The target was a type II bacterial toxin-antitoxin system ParE-like toxin domain-containing protein.

Target sequence: MSEEQNEKKIEVYQTRRFAKALDKLSEALQAIVEDEIDTIVANPTIGEQKRGDLSFLRVHKFQLNNRLTLLGYSWVEDKLELYLLSVGPHENFYQQQKQHRKADLTLIG

Starting antibody Fv, with heavy (HC) and light (LC) chains each numbered sequentially: VH: QVQLQQSGAELVRPGTSVKISCKASGYTFTDFTIGWVKQRPGHGLEWIGDIKAKNGATNYNEKFKGKATLTADTSSSTAYMQLSSLTSEDSAVYFCATDGTTPNYWGQGTTLTVSS VL: DIQMTQSSSSFSVSLGDRTTITCKASEDVGRGLAWFQQKPGNAPRLLISGTKYKQTGVPSRFSGSGSGKDYTLSITSLQTEDVATYYCQQHKTTPPTFGGGTKLEIK

All structures and binding effects described here were inferred by computation, and none was observed experimentally.

The first mutant combined HC p.Thr102Asn with LC p.Lys54Gln. HC Thr102, in CDR-H3, only grazed target Asp23. LC Lys54, in CDR-L2, formed a salt bridge with target Glu11, packed against Tyr13 and shared a main-chain hydrogen bond with Gln14. The pair was evaluated for its effect on binding, and the prediction was strongly unfavorable. No reliable complex emerged. Glutamine cannot form the salt bridge, which may have mattered, but the two mutations could not be separated.

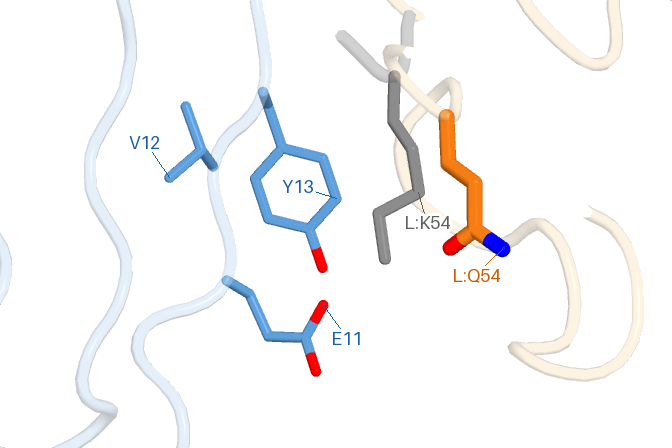
LC p.Lys54Gln near target Glu11, Val12 and Tyr13, with the old side chain in gray, the new one in orange and target residues in blue. Throughout, dashed lines are the polar contacts of just the one model drawn; only those that persist from model to model count as bonds in the text.

LC p.Tyr53Phe removed the hydroxyl from a CDR-L2 ring that lay against target Val12, Gln14, Glu34, Ile37 and Leu84, at a position that also made a backbone hydrogen bond to Gln14. This mutant was predicted to fall far short of the incumbent, still the starting design. Phenylalanine kept all of those contacts. Elsewhere, LC Lys52 gained a salt bridge with target Asp38 and LC Thr56 reached Thr15, while HC Asp99 lost its packing on Arg16. These shifts did not explain so large a decline.

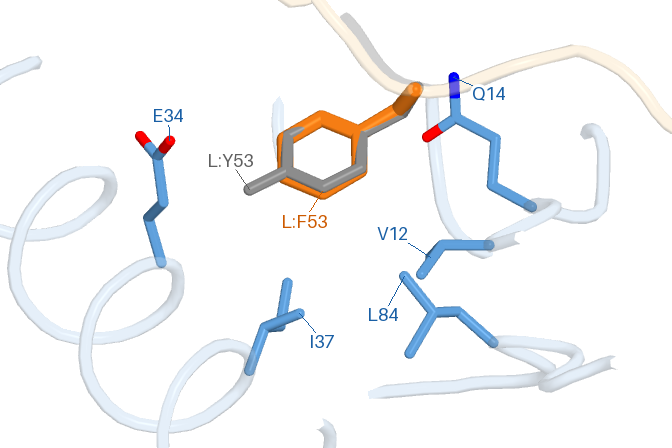
LC p.Tyr53Phe with target Val12, Gln14, Glu34, Ile37 and Leu84.

HC p.Asn104Asp was paired with LC p.Lys54Phe. HC Asn104, in CDR-H3, rested on target Arg16, and LC Lys54 engaged Glu11, Tyr13 and Gln14. So mutated, the binder was expected to bind far less strongly, and it could not be placed on the target with confidence. Loss of the lysine's charge was again a possible cause, confounded by the second mutation.

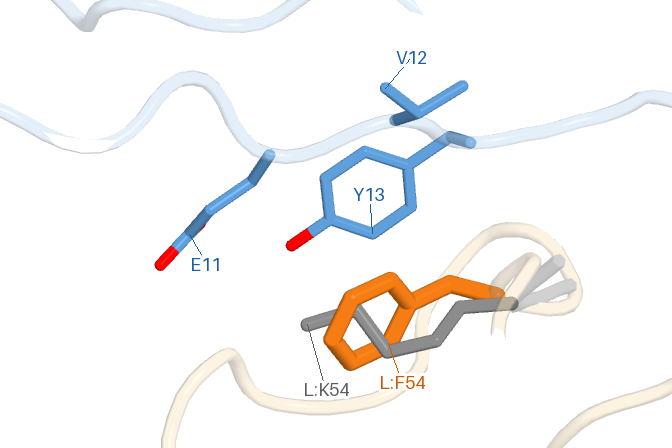
LC p.Lys54Phe near target Glu11, Val12 and Tyr13.

Another mutant carried LC p.Ser49Pro and LC p.His91Tyr. Framework Ser49 hydrogen-bonded to target Gln14, and His91, in CDR-L3, made only marginal contact with Asp23. Together the mutations seemed to enhance predicted affinity, and this mutant became the incumbent. LC Pro49 made a backbone hydrogen bond to target Gln14 and packed on Ala19, while LC Tyr91 both packed against and hydrogen-bonded to Asp23. HC Thr102 gained a backbone hydrogen bond to target Arg16 as HC Tyr105 left it, and LC Arg31 shifted toward Leu22 and Asp23. A compact nonpolar ring beside alanine and a longer donor reaching aspartate were both plausible contributors.

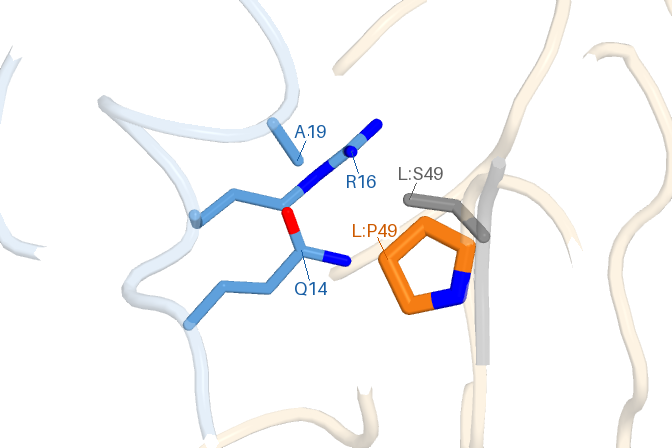
LC p.Ser49Pro with target Gln14, Arg16 and Ala19.

LC p.Thr56Pro altered a CDR-L2 residue that, in the new incumbent, packed on target Tyr83 and Leu107 and shared a main-chain hydrogen bond with Gln14. Introduced into the binder, it gave an improved predicted affinity and was carried forward. Proline kept the packing but not the hydrogen bond, and LC Val58 regained a backbone hydrogen bond to target Tyr13. The ring probably suited its aromatic and aliphatic neighbors, and may also have stiffened the loop.

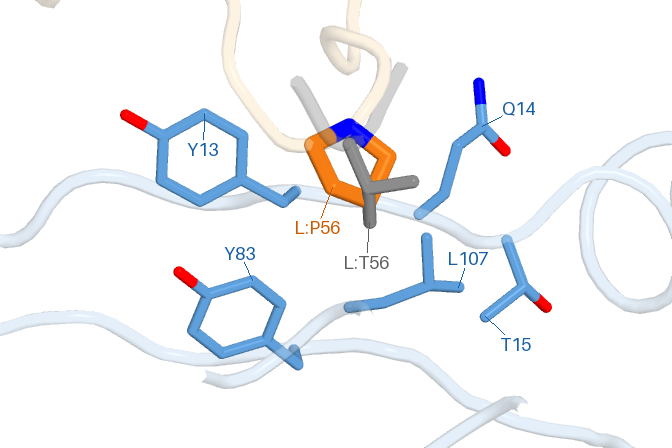
LC p.Thr56Pro with target Tyr13, Gln14, Thr15, Tyr83 and Leu107.

LC p.Arg31His was combined with LC p.Pro56Lys. Arg31, in CDR-L1, lay against target Gln30 and formed a salt bridge with Glu34, while Pro56 covered Tyr83 and Leu107. Given both mutations, the model expected greatly diminished binding and produced no dependable pose. The shorter, mostly neutral histidine was unlikely to keep the salt bridge, and lysine brought charge to a largely nonpolar patch. Either could have been responsible.

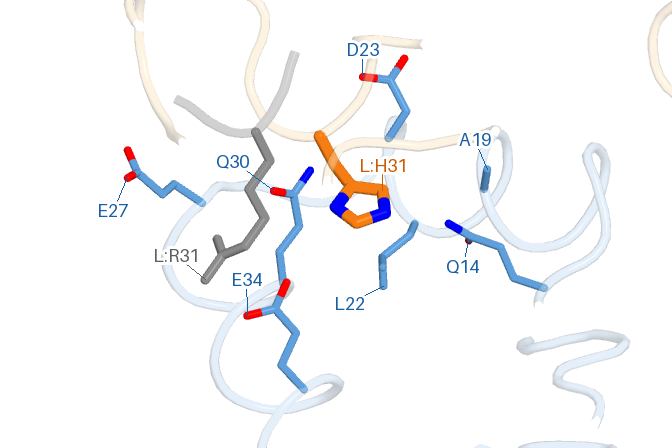
LC p.Arg31His with nearby target residues, including Leu22, Asp23, Glu27, Gln30 and Glu34.

LC p.Pro49Met replaced the proline that contacted target Gln14 and Ala19. It was evaluated for its effect on binding, and the computed result was strongly unfavorable. Methionine packed on target Arg16 and Ala19 but lacked the hydrogen bond to Gln14. LC Tyr53 also lost its bond to Gln14, and LC Gln55 its contact with Arg16. The longer side chain apparently disturbed a close fit against this stretch of the target.

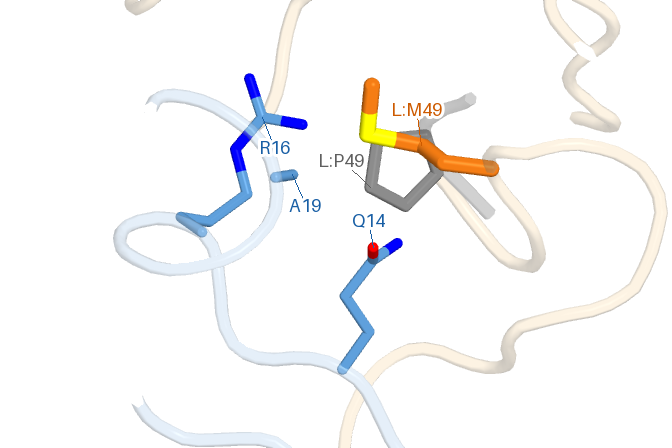
LC p.Pro49Met with target Gln14, Arg16 and Ala19.

HC p.Asp99Glu was tested with LC p.Pro49His. HC Asp99, in CDR-H3, formed salt bridges with target Arg16 and Lys20, and LC Pro49 sat against Gln14 and Ala19. The double mutant was predicted to underperform the incumbent by a wide margin, and its position on the target was unresolved. Crowding at LC 49 would fit the methionine result, although lengthening the acidic side chain might also have misaligned its salt bridges.

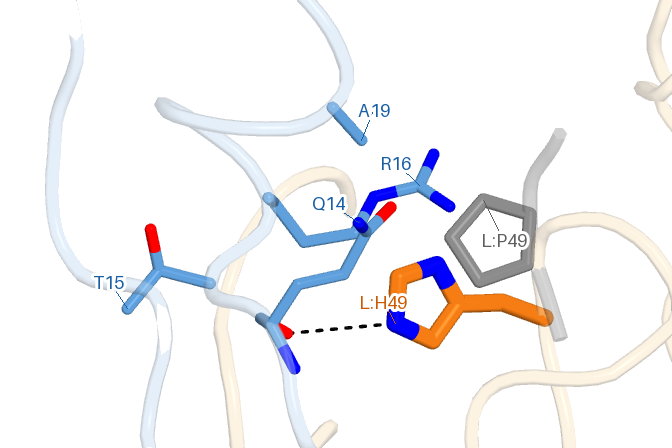
LC p.Pro49His with target Gln14, Thr15, Arg16 and Ala19.

HC p.Pro103Glu changed a CDR-H3 residue that had no consistent contact with the target. With this mutation, the binder was expected to bind more strongly, and it became the incumbent. Glutamate itself only brushed target Arg16 and Leu107. However, HC Thr101 gained a main-chain hydrogen bond with target Arg17 and further hydrogen bonds to Arg17 and His100, while HC Thr102 lost a backbone bond to Arg16. The benefit was probably indirect: removing proline may have let the loop resettle, and a negative charge may have suited the basic surface nearby.

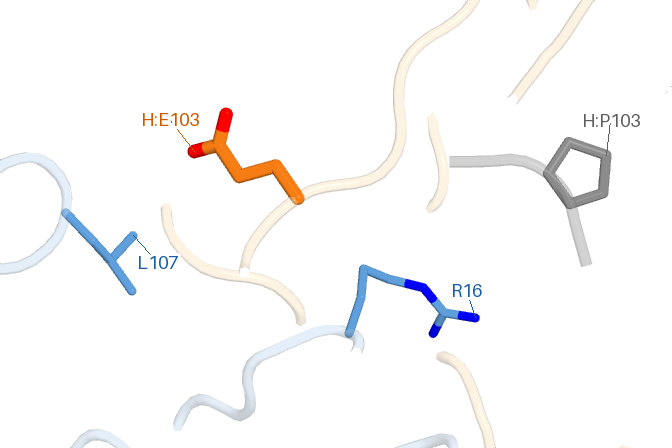
HC p.Pro103Glu near target Arg16 and Leu107, with the old binder superimposed on the new pose.

HC p.Asn104Arg substituted the asparagine resting on target Arg16. It seemed to leave predicted affinity intact, and the incumbent was retained. The new arginine lay close to the like charge of Arg16 without evident cost, perhaps because its flexible side chain remained partly solvated.

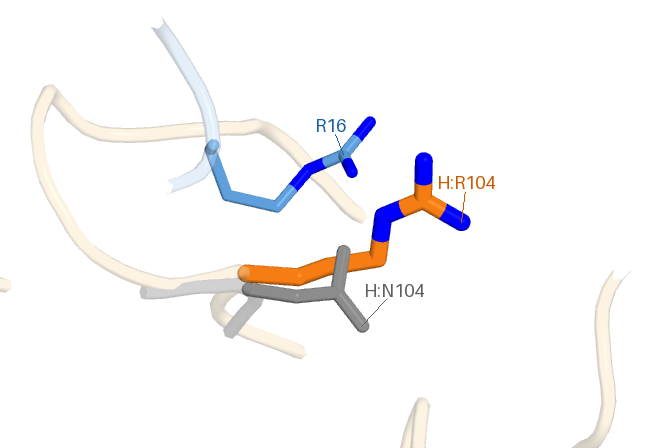
HC p.Asn104Arg with target Arg16.

HC p.Thr101Asp replaced the threonine that hydrogen-bonded to target Arg17 and His100 and packed on the latter. Introduced into the binder, it gave an essentially conserved predicted affinity and was not adopted. Aspartate kept the main-chain bond with Arg17 and the bond to His100, and added a salt bridge with Arg17 and packing on Arg17 and Ala103. It also approached target Asp104, and LC Pro49 lost contact with Ala19. Repulsion from Asp104 may have offset the new attraction.

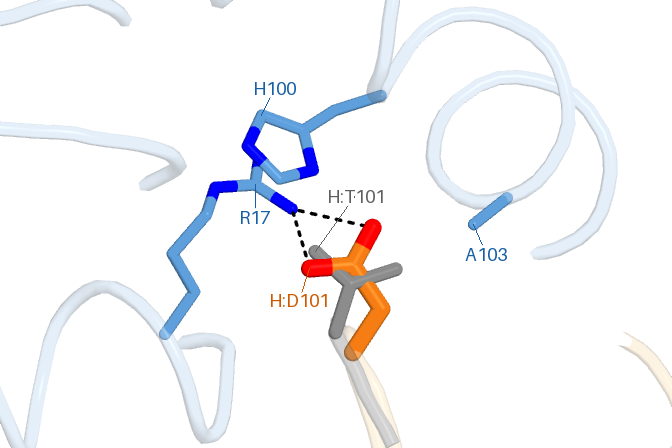
HC p.Thr101Asp with target Arg17, His100 and Ala103.

LC p.Arg31Phe exchanged the arginine that packed on target Gln30 and Glu34 and formed a salt bridge with the latter. Given this mutation, the model expected diminished binding. Phenylalanine kept the packing and reached Leu22, but the salt bridge was gone. LC Gly32 gained a backbone hydrogen bond to target Asp23, LC Pro49 switched its bond from Gln14 to Arg16, and HC Asn104 and LC Leu46 both lost contact with Arg16. Nonpolar contact apparently could not replace a positive charge on this acidic helix.

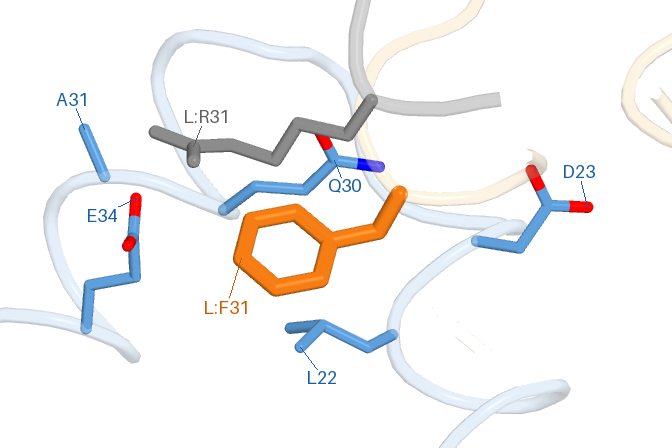
LC p.Arg31Phe with target Leu22, Asp23, Gln30, Ala31 and Glu34.

LC p.Tyr53Phe was then made in the current incumbent, where the tyrosine packed on target Val12, Gln14, Ile37 and Leu84 and made its backbone hydrogen bond to Gln14. It was evaluated for its effect on binding, and the prediction was neutral, so tyrosine was kept. Phenylalanine preserved these contacts and also touched Glu34. The contrast with its large penalty in the starting design suggested that the hydroxyl's value depended on the rest of the interface, although the contacts did not reveal how.

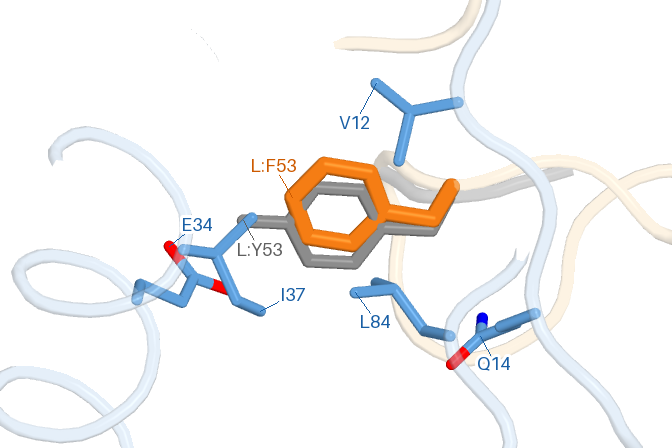
LC p.Tyr53Phe with target Val12, Gln14, Glu34, Ile37 and Leu84.

LC p.Asp28Asn neutralized a CDR-L1 aspartate lying near the like charge of target Glu27. This mutant was predicted to match the incumbent, which stayed in place. Asparagine made only slight contact with Glu27, and the repulsion it removed had presumably been weak.

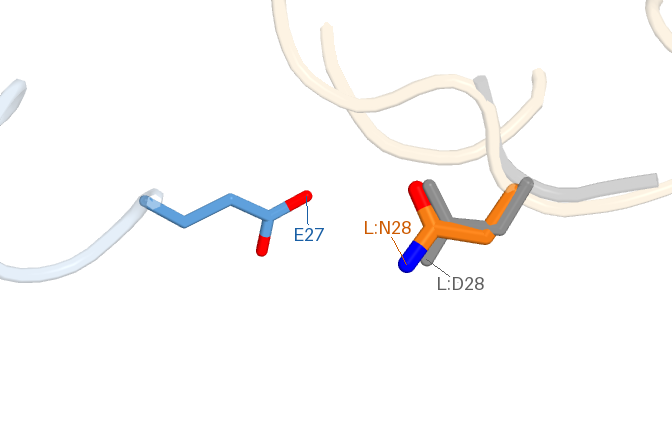
LC p.Asp28Asn with target Glu27.

LC p.Asp28Gln placed a longer amide at the same site opposite target Glu27. With it, the binder was expected to bind about as strongly, and aspartate was again retained. Glutamine found no stable partner on the target. The two results suggested a peripheral position whose charge mattered little.

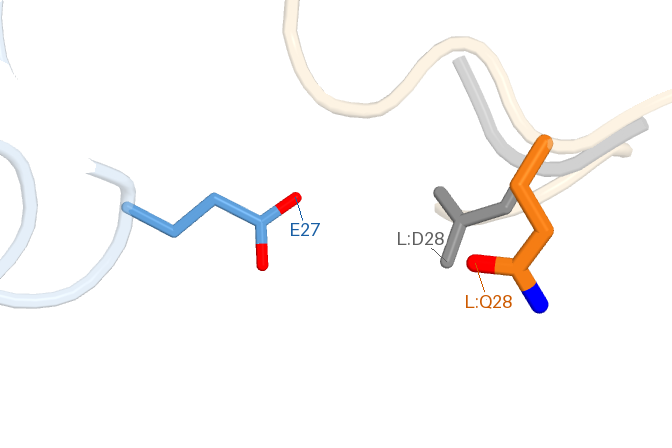
LC p.Asp28Gln with target Glu27.

LC p.Tyr91His restored the original residue in place of the tyrosine that packed against and hydrogen-bonded to target Asp23. The reversion seemed to leave predicted affinity intact and was not carried forward. Histidine kept the hydrogen bond without the packing, and LC Pro49 traded its hydrogen bond to target Gln14 for simple contact. Either donor evidently served here. This pointed to LC p.Ser49Pro as the likelier source of the earlier joint gain, although the background had changed since then.

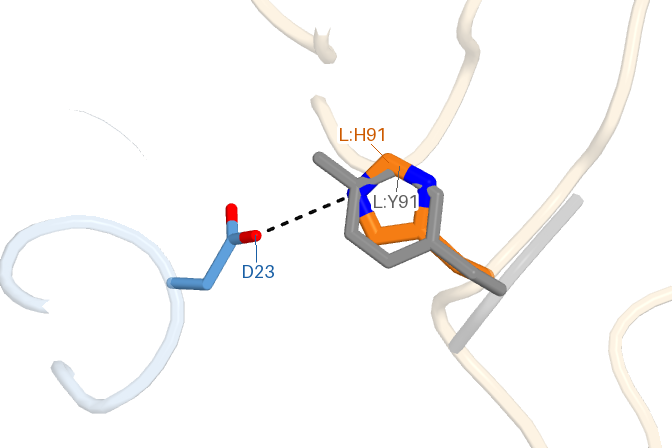
LC p.Tyr91His with target Asp23.

LC p.Lys54Glu was combined with LC p.Gln55Phe in CDR-L2. Lys54 engaged target Glu11, Tyr13 and Gln14, and Gln55 lay against Arg16. Introduced together, the mutations gave a compromised predicted affinity. Glutamate kept the Tyr13 packing and the main-chain bond with Gln14 but faced Glu11 with a like charge, and phenylalanine contacted Leu107 instead of Arg16. The HC also shifted: Tyr27 reached target Lys102 and Ala103 and Thr98 bonded to Arg16, while Asp99 lost its packing on Arg16 and Thr101 lost hydrogen bonds to Arg17 and His100. Charge reversal was a plausible cause but was not isolated.

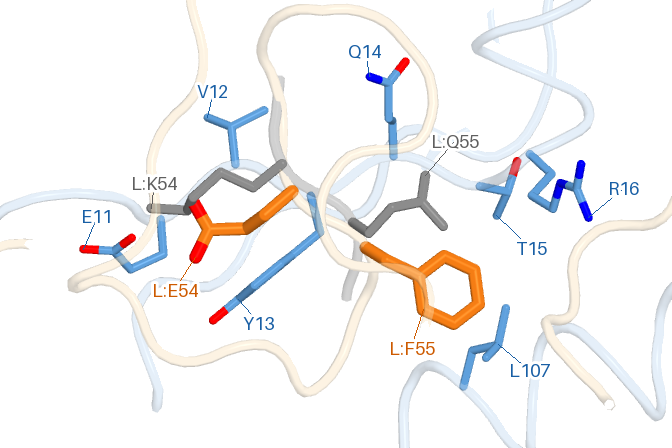
LC p.Lys54Glu and LC p.Gln55Phe with target residues including Glu11, Tyr13, Gln14, Arg16 and Leu107.

The best design overall carried HC p.Pro103Glu with LC p.Ser49Pro, p.Thr56Pro and p.His91Tyr. It was predicted to bind far better than the starting design, and its interface was modelled with confidence.

Final sequence: VH: QVQLQQSGAELVRPGTSVKISCKASGYTFTDFTIGWVKQRPGHGLEWIGDIKAKNGATNYNEKFKGKATLTADTSSSTAYMQLSSLTSEDSAVYFCATDGTTENYWGQGTTLTVSS VL: DIQMTQSSSSFSVSLGDRTTITCKASEDVGRGLAWFQQKPGNAPRLLIPGTKYKQPGVPSRFSGSGSGKDYTLSITSLQTEDVATYYCQQYKTTPPTFGGGTKLEIK

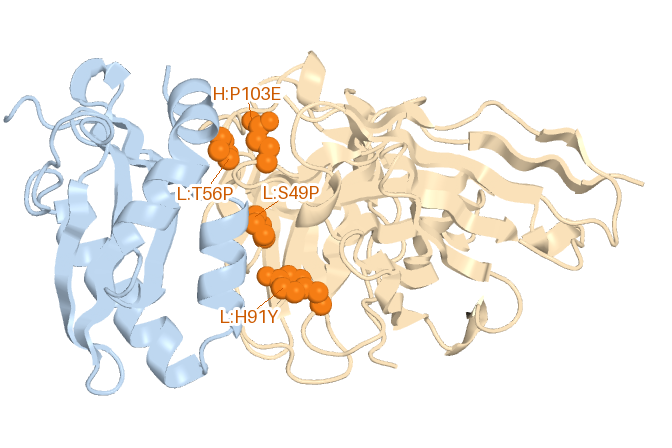
The final complex, with the target in pale blue, the binder in pale orange and side chains that differ from the start as orange spheres.

The predictions favored a binder that laid CDR-L2 and its flanking framework along target Glu11 to Gln14, held by backbone hydrogen bonds. Proline was preferred at LC 49, beside target Ala19, and at LC 56, against Tyr83 and Leu107. An aromatic ring at LC 53 covered target Val12, Ile37 and Leu84, with tyrosine the safer choice across backgrounds. The favored charges were complementary: LC Arg31 opposite target Glu34, LC Lys54 opposite Glu11, and HC Asp99 opposite Arg16 and Lys20, although the last two were changed only in double mutants.

In CDR-H3, the predictions preferred glutamate to proline at HC 103 and accepted threonine or aspartate at HC 101, facing target Arg17 and His100. HC Thr102 completed this contact, packing on target Thr15, Ala103, Asp104 and Leu107. Either tyrosine or histidine at LC 91 supplied a hydrogen bond to target Asp23, and the substitutions made singly at LC 28 and HC 104 had little effect. The changes to avoid, on these predictions, were larger side chains at LC 49 and loss of the positive charge at LC 31, along with, less certainly, loss of charge at LC 54 or its introduction at LC 56.